Reading a minibinder interface on S-adenosylmethionine:tRNA ribosyltransferase-isomerase

The surface covered by this 82-residue minibinder is a patchwork of strands, loops and helices, with hydrophobic side chains set among charged ones. It belongs to S-adenosylmethionine:tRNA ribosyltransferase-isomerase from Alphaproteobacteria. All structures and binding outcomes here come from computation, and none from measurement.

Target sequence: MKSSPVDLKLFDFQLDKNKIALEPVSPRDHSRLLVLDKNYSDLNFYDLPSFLDAGDTLVLNETKVIPSYFECIRKRADKSSKIKLNLIKELEDGSWLILVKPKKRVRINDKIIFSATDEIEAIVLAFEEDDHVKISFNLDKEKLIKWIFVNGTMPLPPYIMSQRDIKKEDELDYQTVYARTHGSAAAPTAGLHFTENLIEEIKSKGVNICTVILHVGSGTFSPIKTNDILDHKIHSEWCCLGADQVKILNQTKENNNKIVAVGTTSMRILETAVNMEGVFSEYIGETDIYITPGFKFNAVDILVTNFHLPRSSLFVLVCAFYGIQNMQKAYRYAIKNNYRFYSYGDACLIKKNYDI

Starting binder: HSERELLELAIILFRYYGTPGIKMDEDTVREFMKIFLGSASEEDVRRVYRALMRVIELYRENKAEGINHVTETDVREILNSV

Folding the sequences together gives this model.
Amino acid sequence: MKSSPVDLKLFDFQLDKNKIALEPVSPRDHSRLLVLDKNYSDLNFYDLPSFLDAGDTLVLNETKVIPSYFECIRKRADKSSKIKLNLIKELEDGSWLILVKPKKRVRINDKIIFSATDEIEAIVLAFEEDDHVKISFNLDKEKLIKWIFVNGTMPLPPYIMSQRDIKKEDELDYQTVYARTHGSAAAPTAGLHFTENLIEEIKSKGVNICTVILHVGSGTFSPIKTNDILDHKIHSEWCCLGADQVKILNQTKENNNKIVAVGTTSMRILETAVNMEGVFSEYIGETDIYITPGFKFNAVDILVTNFHLPRSSLFVLVCAFYGIQNMQKAYRYAIKNNYRFYSYGDACLIKKNYDI
Amino acid sequence: HSERELLELAIILFRYYGTPGIKMDEDTVREFMKIFLGSASEEDVRRVYRALMRVIELYRENKAEGINHVTETDVREILNSV
Repeated sequence: MKSSPVDLKLFDFQLDKNKIALEPVSPRDHSRLLVLDKNYSDLNFYDLPSFLDAGDTLVLNETKVIPSYFECIRKRADKSSKIKLNLIKELEDGSWLILVKPKKRVRINDKIIFSATDEIEAIVLAFEEDDHVKISFNLDKEKLIKWIFVNGTMPLPPYIMSQRDIKKEDELDYQTVYARTHGSAAAPTAGLHFTENLIEEIKSKGVNICTVILHVGSGTFSPIKTNDILDHKIHSEWCCLGADQVKILNQTKENNNKIVAVGTTSMRILETAVNMEGVFSEYIGETDIYITPGFKFNAVDILVTNFHLPRSSLFVLVCAFYGIQNMQKAYRYAIKNNYRFYSYGDACLIKKNYDI
Repeated sequence: HSERELLELAIILFRYYGTPGIKMDEDTVREFMKIFLGSASEEDVRRVYRALMRVIELYRENKAEGINHVTETDVREILNSV
């Protein structure tokens, strides 16, 4: 039997576009922090350490964003058109999966010009599942990989890209302070609020810093389009929770200290890798975890994240953690008090709601 | 390169190339090693490549049993054994 439907309208709200930040604040930790306890506290992100105790563990996503975004020309006979695309992954036959916008501008056998100067071209081979398009490049793999890393640009969240062009500063702004691995299509946005000084302050309090790896895919930012959110298909994402992190996390649980997830990405890997008894295990693989109301949280005690857009799976997740009506009230308060929304916006500290 | 750096590279490459039907070769390992680690010795390239192939096979075996992951311990033990 299918579960009772969960109406998408519960996760909709009015948000004026001027509430969506297109630029981060500087320093990064001078963003606002709304603390959702029994009462609301209007603070700044640099106040975060006052909510952490010695022995707690702060969990960050440690991933650099790779430069997988390209603006290309699609050629078909003597006609051409501009397209935007992200490289997703290379396939065994040497072809590549991409996401392209607008997808309707491409057909099989179209030529995609990545660089006329460097003579980098691809041919559209097929349309695949999940709106992916399969293409084949005109040069050997070794040269292609090097060219991508030199010439690709950082992907931005779709809404920000629609409002403005990519700036050179976006490369630095979108990277987290602790990113050291390549491979994520998009930056984990909640980590954008930290500075090196803030991290050192947190460490000096005896708080453990634990890093996880989750590669945020392009589908994470897509709005839910189904009337029942349970019908929405979540894309699988690759994640990594290593042996050292598991040891720290299990010790934190044994000591009755708090696990504080920074970003929904950290929460998803932690809740994937934990069992019903609150015990973590190592995990390198794919997760399609979909956190909706009724989800039983076994890992995370506190979530620190951005304010999310309406009708998004990210808003659904925070509603699952705090309660639908409670989260709706908090978001109305945040809008009324001029909190900035989305990836470059302000932050929210959410304590687990044990009454739901 | 250190054992930790080679382990981390193997894990990163597994993300890109661990899906069935995706082919990896030593040239790809070499280029990613140069990009992520700054240089690439042929000894390190062969070691990471061999480890990655064994990790991919383990992952496939696990998926056949309904396990959608491997562990860092698996990758480390394989890397040390190749």

Each mutant is built on and compared with the reference, the best design so far. Substitutions are always in the binder. Because they come in groups, explanations are inferences.

Problem 1. The binder's Lys23 rests on target Glu92, Val70 pairs backbones with target Ile284, and Glu72 hydrogen-bonds to target Ala243 and Glu282. What does K23N/V70Y/E72Y do?

Solution. It is predicted to be very harmful, and no reliable pose emerges. Two bulky rings may crowd the segment that pairs with the target.

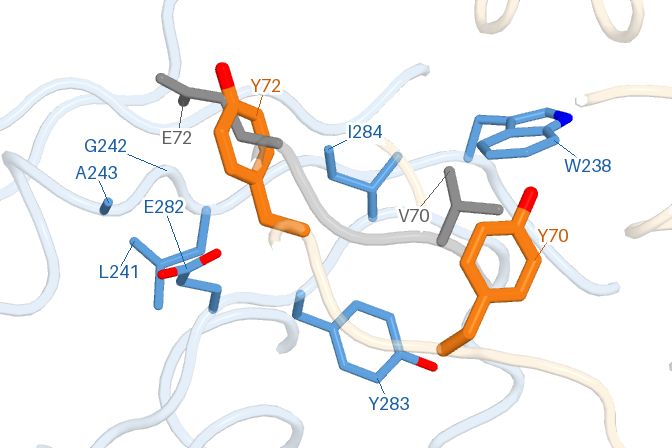
E72Y and V70Y near target Ala243, Glu282 and Ile284, with old side chains gray, new ones orange and target residues blue. Throughout, dashed lines are the polar contacts of just the one model drawn; the text goes by what most predictions agree on, which may be fewer bonds.

Problem 2. Binder loop residues Gly21 and Thr71 contact target Glu92 and Glu282 respectively, while Tyr59 grazes target Gly285 and Glu286. How does G21N/Y59S/T71A fare?

Solution. The mutant is predicted to be strongly harmful. Ala71 still meets target Glu282, but Ser59 has no stable partner and Asn21 loses glycine's backbone hydrogen bond. The loop may need glycine's flexibility.

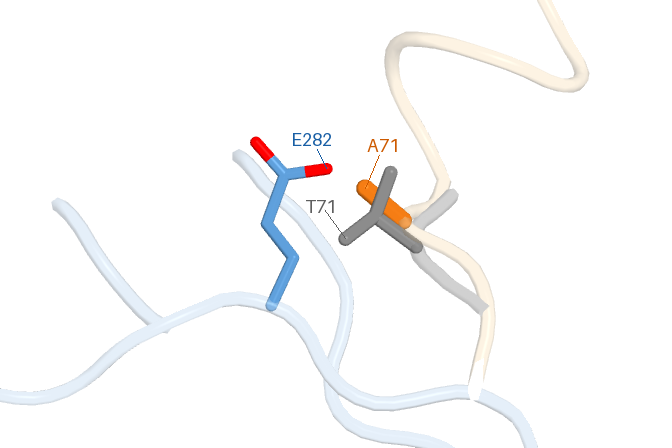
T71A beside target Glu282.

Problem 3. In the binder's second helix, Glu31 lies against the like-charged target Glu142 and Phe32 against target Ile145. What follows from E31F/F32I/Y59R, which also replaces Tyr59?

Solution. The combination is predicted to be very harmful, leaving the pose uncertain. Any relief of repulsion may be outweighed by losing the rings at 32 and 59.

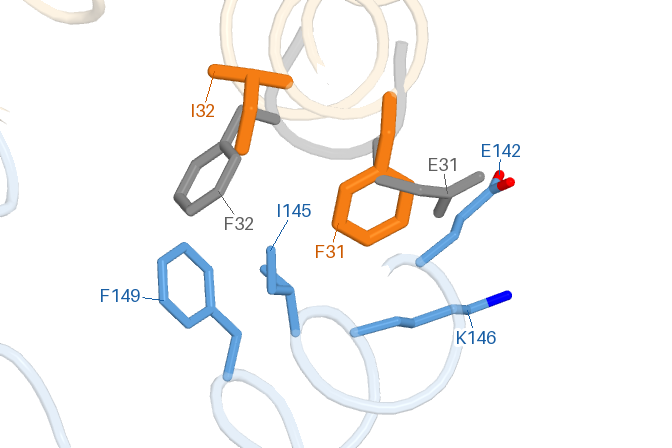
E31F and F32I facing target Glu142, Ile145 and Phe149.

Problem 4. The binder's Ile12 leans on target Thr181, and Lys23 on target Glu92. What is the effect of I12R/K23R?

Solution. This pair is predicted to be harmful. Neither arginine finds a lasting partner, the binder shifts, and its second helix loses contacts with target Lys141, Phe149 and His182. Keeping the charge at 23 apparently does not secure the fit.

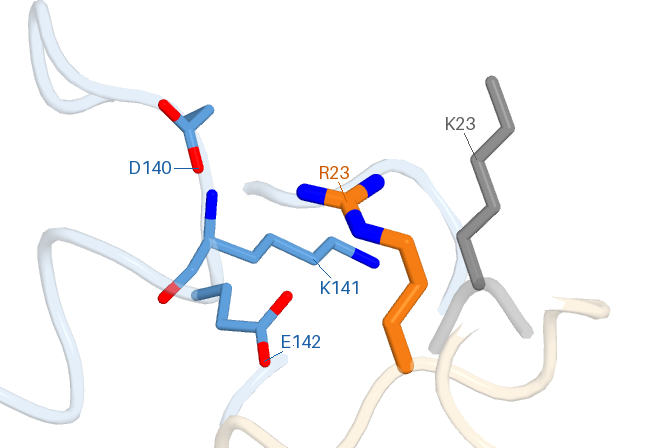
K23R near target Lys141 and Glu142, with the old binder overlaid on the new pose.

Problem 5. The binder's Ile11 touches target Ile284, Phe36 touches target His182, and Glu72 bonds to target Ala243 and Glu282. How does I11K/F36H/E72F compare?

Solution. It is predicted to be severely harmful, with no dependable pose. Lysine probably suits a hydrophobic partner poorly, and phenylalanine cannot accept a hydrogen bond as glutamate's side chain does.

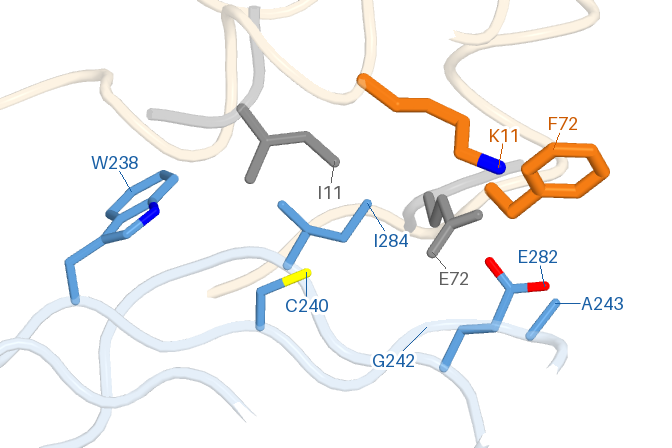
E72F and I11K near target Ala243, Glu282 and Ile284.

Problem 6. The binder's Glu8 has no regular partner, and Asp25 only brushes target Lys141. What happens with E8W/D25W?

Solution. The change is predicted to be harmless, with no real gain, and is not kept. Trp8 reaches target His182, but the pose moves and contacts with target Thr181, Glu92 and Lys141 lapse. Gains and losses may cancel.

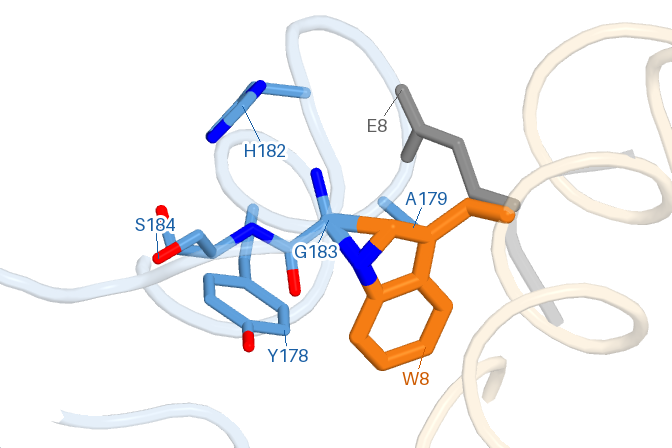
E8W near target His182, with the old binder overlaid on the new pose.

Problem 7. The binder's Ile35 sits against target Phe149, with Asp25 still at the fringe. What does D25E/I35W bring?

Solution. These substitutions are predicted to be very harmful. Trp35 retains target Phe149, but binder Lys23 leaves target Glu92 and binder Thr28 loses its hydrogen bond to target Lys141. The harmless mutant 6 loses these too, so the contacts alone do not explain the result.

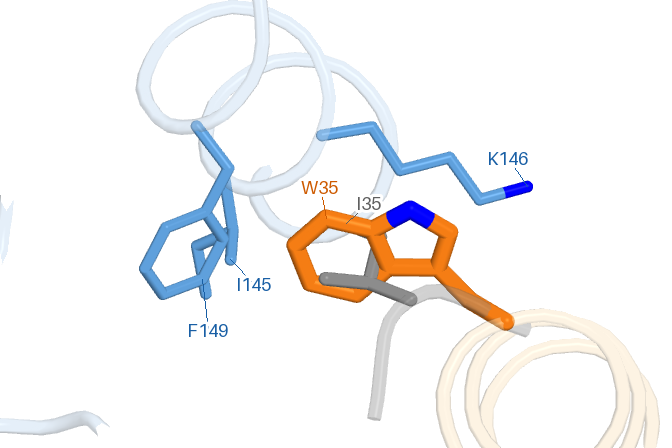
I35W beside target Ile145, Lys146 and Phe149.

Problem 8. The binder's Thr19 skims target Lys89 and Glu286, and Asn68 pairs backbones with that glutamate. What comes of T19V/N68K?

Solution. The pair is predicted to be very helpful and becomes the reference. Val19 packs against target His215, while Lys68 keeps the backbone pairing and adds a salt bridge to target Asp288. In the shifted pose, binder Lys23 bonds through its backbone to target Glu90 and Lys141. Nonpolar packing and charge matching may both contribute.

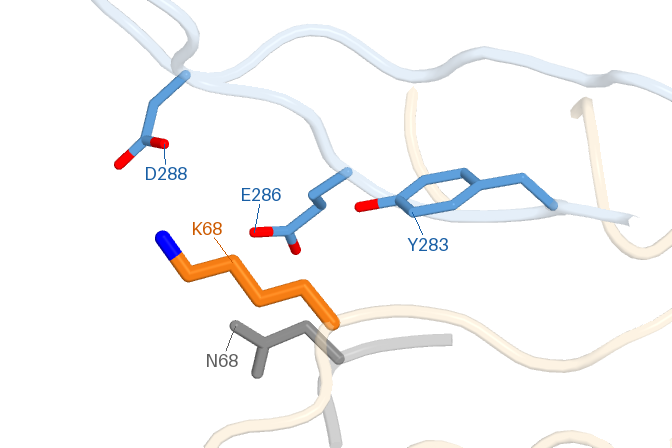
N68K with target Glu286 and Asp288.

Problem 9. The binder's Tyr16 lies on target Ile66, and Lys23 now forms a salt bridge with target Glu92. How does Y16L/K23D perform?

Solution. It is predicted to be harmful. The binder shifts, Leu16 moves to target Ile145 and Phe149, and Asp23 has neither the salt bridge nor the backbone bonds. An acid is probably unwelcome among the target's glutamates.

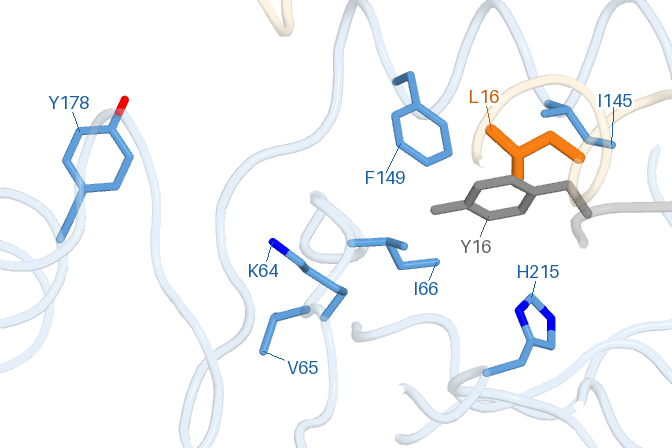
Y16L among target Ile66, Ile145 and Phe149.

Problem 10. The binder's Tyr59 packs against target Trp238 and hydrogen-bonds to target Glu286, which also forms a salt bridge with binder Lys63. What does Y59L/K63R change?

Solution. The mutant is predicted to be strongly harmful. Arg63 preserves the bridge and Leu59 still touches target Trp238, but the hydrogen bond is gone. Tyrosine's combination of ring and hydroxyl likely matters.

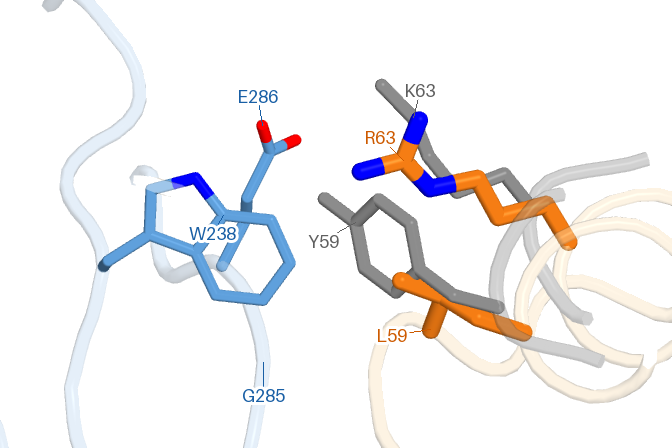
Y59L and K63R near target Trp238 and Glu286.

Problem 11. Binder residues Tyr16 and Ile35 contact target Ile66 and Phe149 respectively. Where does Y16F/I35L lead?

Solution. Though chemically conservative, it is predicted to be very harmful. The pose moves, neither new residue holds a contact, and binder Lys23 loses its backbone bonds. The fit may depend on tyrosine's hydroxyl, isoleucine's branching, or both.

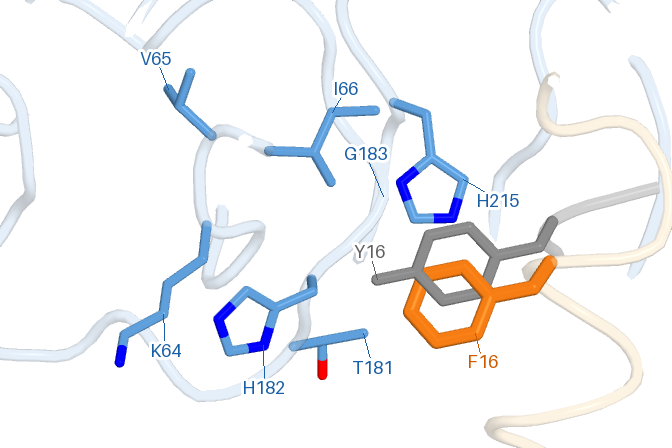
Y16F near target Lys64, Ile66 and His215.

Problem 12. The binder's Phe32 and Phe36 both press on target Phe149. What is the result of F32V/F36V?

Solution. The exchange is predicted to be harmful. Both valines lose touch with the target as the binder shifts. They are probably too short to reach, and valine also favors helices less.

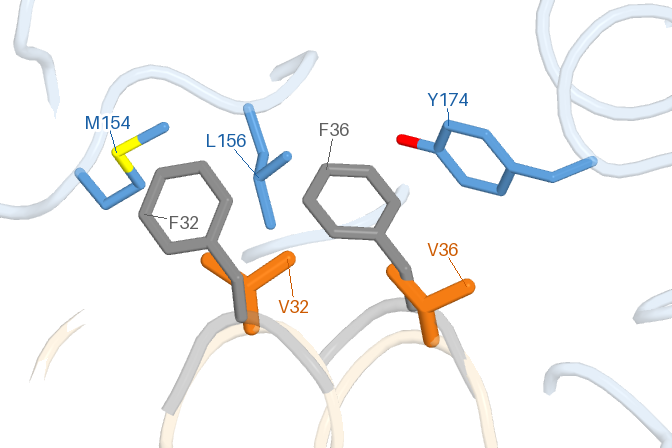
F32V and F36V with target Met154, Leu156 and Tyr174, the old binder overlaid on the new pose.

Problem 13. The binder's Gly21 makes backbone hydrogen bonds with target Ile88 and Glu90, as Val70 does with target Ile284. How does G21Y/V70L fare?

Solution. It is predicted to be severely harmful. Leu70 keeps its pairing, while Tyr21 trades backbone bonds for packing on target Ile66, Ile88 and Trp96. As with Asn21, a side chain here seems to obstruct the backbone's approach.

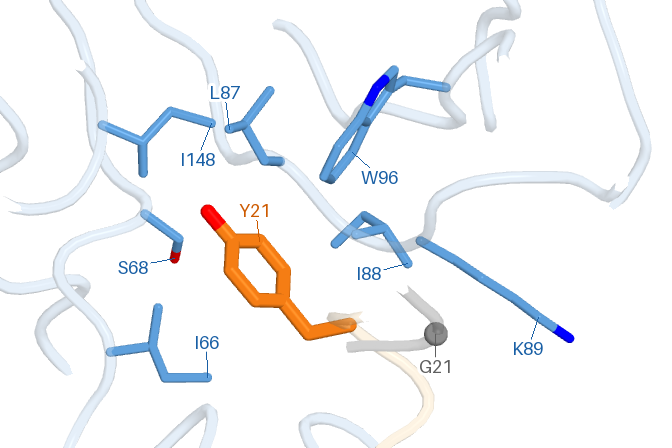
G21Y among target Ile66, Ile88 and Trp96.

Problem 14. The binder's Lys23 engages target Glu90, Glu92 and Lys141, Thr28 hydrogen-bonds to that lysine, and Asp27 is unpartnered. What does K23D/D27N/T28I do?

Solution. Together they are predicted to be very harmful. In a shifted pose, Asn27 meets target Glu142, Ile28 merely packs on target Lys141, and Asp23 retains only its backbone bond to that lysine. Losing the salt bridge and threonine's hydroxyl plausibly costs more than the packing returns.

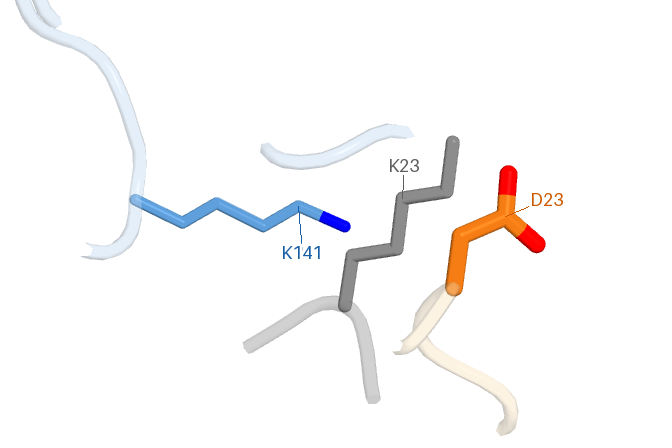
K23D beside target Lys141, with the old binder overlaid on the new pose.

Problem 15. The binder's Ile12 now lacks a stable contact, while Glu31 lies against target Glu142 and Ile145. What about I12V/E31M?

Solution. This mutant is predicted to be strongly harmful. Met31 keeps only target Ile145, binder Tyr16 moves off target Ile66, and binder Phe32 leaves target Phe149. Disturbed aromatic packing may be responsible, though the trigger is unclear.

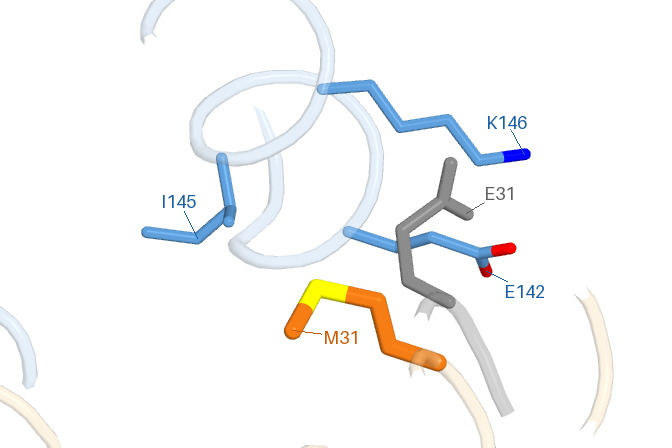
E31M near target Glu142, Ile145 and Lys146.

Problem 16. The binder's Arg15 touches target Ile213, Cys240 and the like-charged Lys64, Pro20 rests on target Ile66, and Glu65 has no steady partner. What is the effect of R15G/P20Y/E65K?

Solution. The set is predicted to be very helpful and becomes the reference. Tyr20 packs on target Ile66, hydrogen-bonds to its backbone and pairs backbones with target Glu90. Gly15 makes little contact and Lys65 none that lasts. Likely contributors are relieved repulsion and, at 20, a ring, a hydroxyl and the backbone NH that proline lacks.

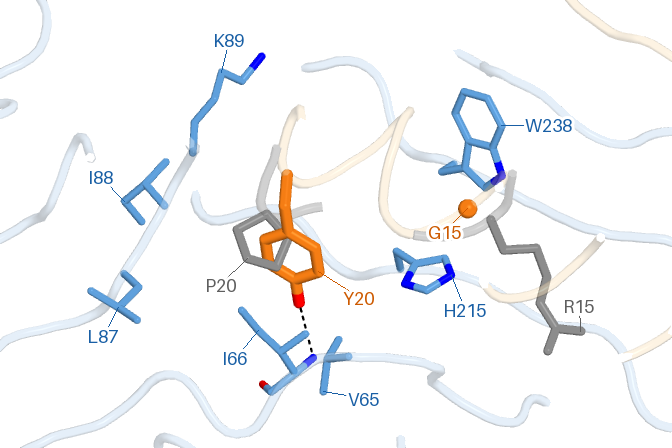
P20Y and R15G near target Ile66, His215 and Trp238.

Problem 17. The binder's Val19 packs against target His215 and Trp238, and Thr73 bonds to target Glu282 through backbone and side chain. How does V19Y/T73H compare?

Solution. It is predicted to be harmless but no improvement, so the reference stays. Tyr19 adds contacts with target Val216 and Gly217, whereas His73 keeps only the backbone bond and binder Tyr59 loses its bond to target Glu286. These changes may offset each other.

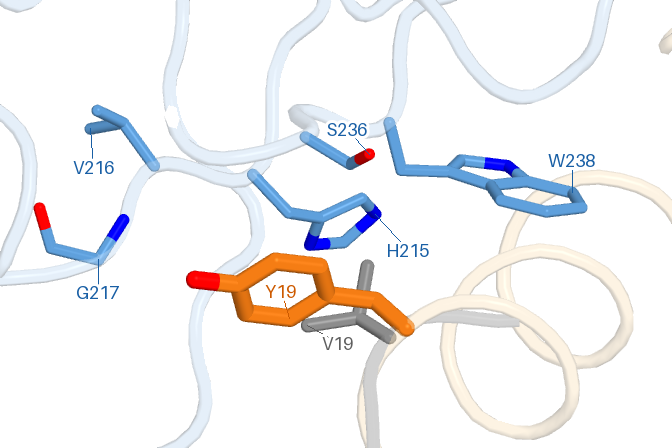
V19Y among target His215, Val216, Gly217 and Trp238.

The best design is mutant 16, carrying R15G/T19V/P20Y/E65K/N68K. It has a confidently modelled interface and is predicted to bind far better than the start.

Final binder: HSERELLELAIILFGYYGVYGIKMDEDTVREFMKIFLGSASEEDVRRVYRALMRVIELYRENKAKGIKHVTETDVREILNSV

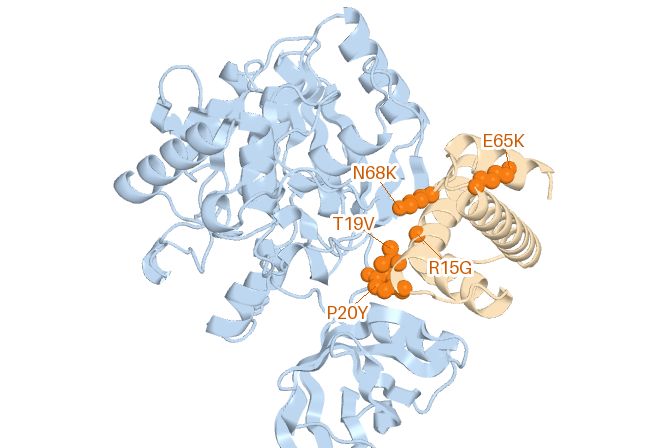
The final complex, with the target pale blue, the binder pale orange and side chains that differ from the start as orange spheres.

The predictions favor backbone pairing at two sites: binder positions 20 to 23 along target Glu90 and Glu92, and 68 to 73 along target Glu282 to Glu286. Around these they favor Lys23, Lys63 and Lys68 on the binder, facing target Glu92, Glu286 and Asp288, along with hydrogen bonds from binder Tyr59, Glu72 and Thr73.

For packing, the models favor binder Tyr16 and Tyr20 on target Ile66, valine or tyrosine at 19 against target His215 and Trp238, and Ile11 on target Ile284. Binder Phe32, Ile35 and Phe36 cover target Phe149. Although no substitution is tested alone, the predictions argue against a side chain at 21, an acid at 23, small residues at 32 and 36, rings at 72, replacing Tyr59, and a positive charge beside target Lys64.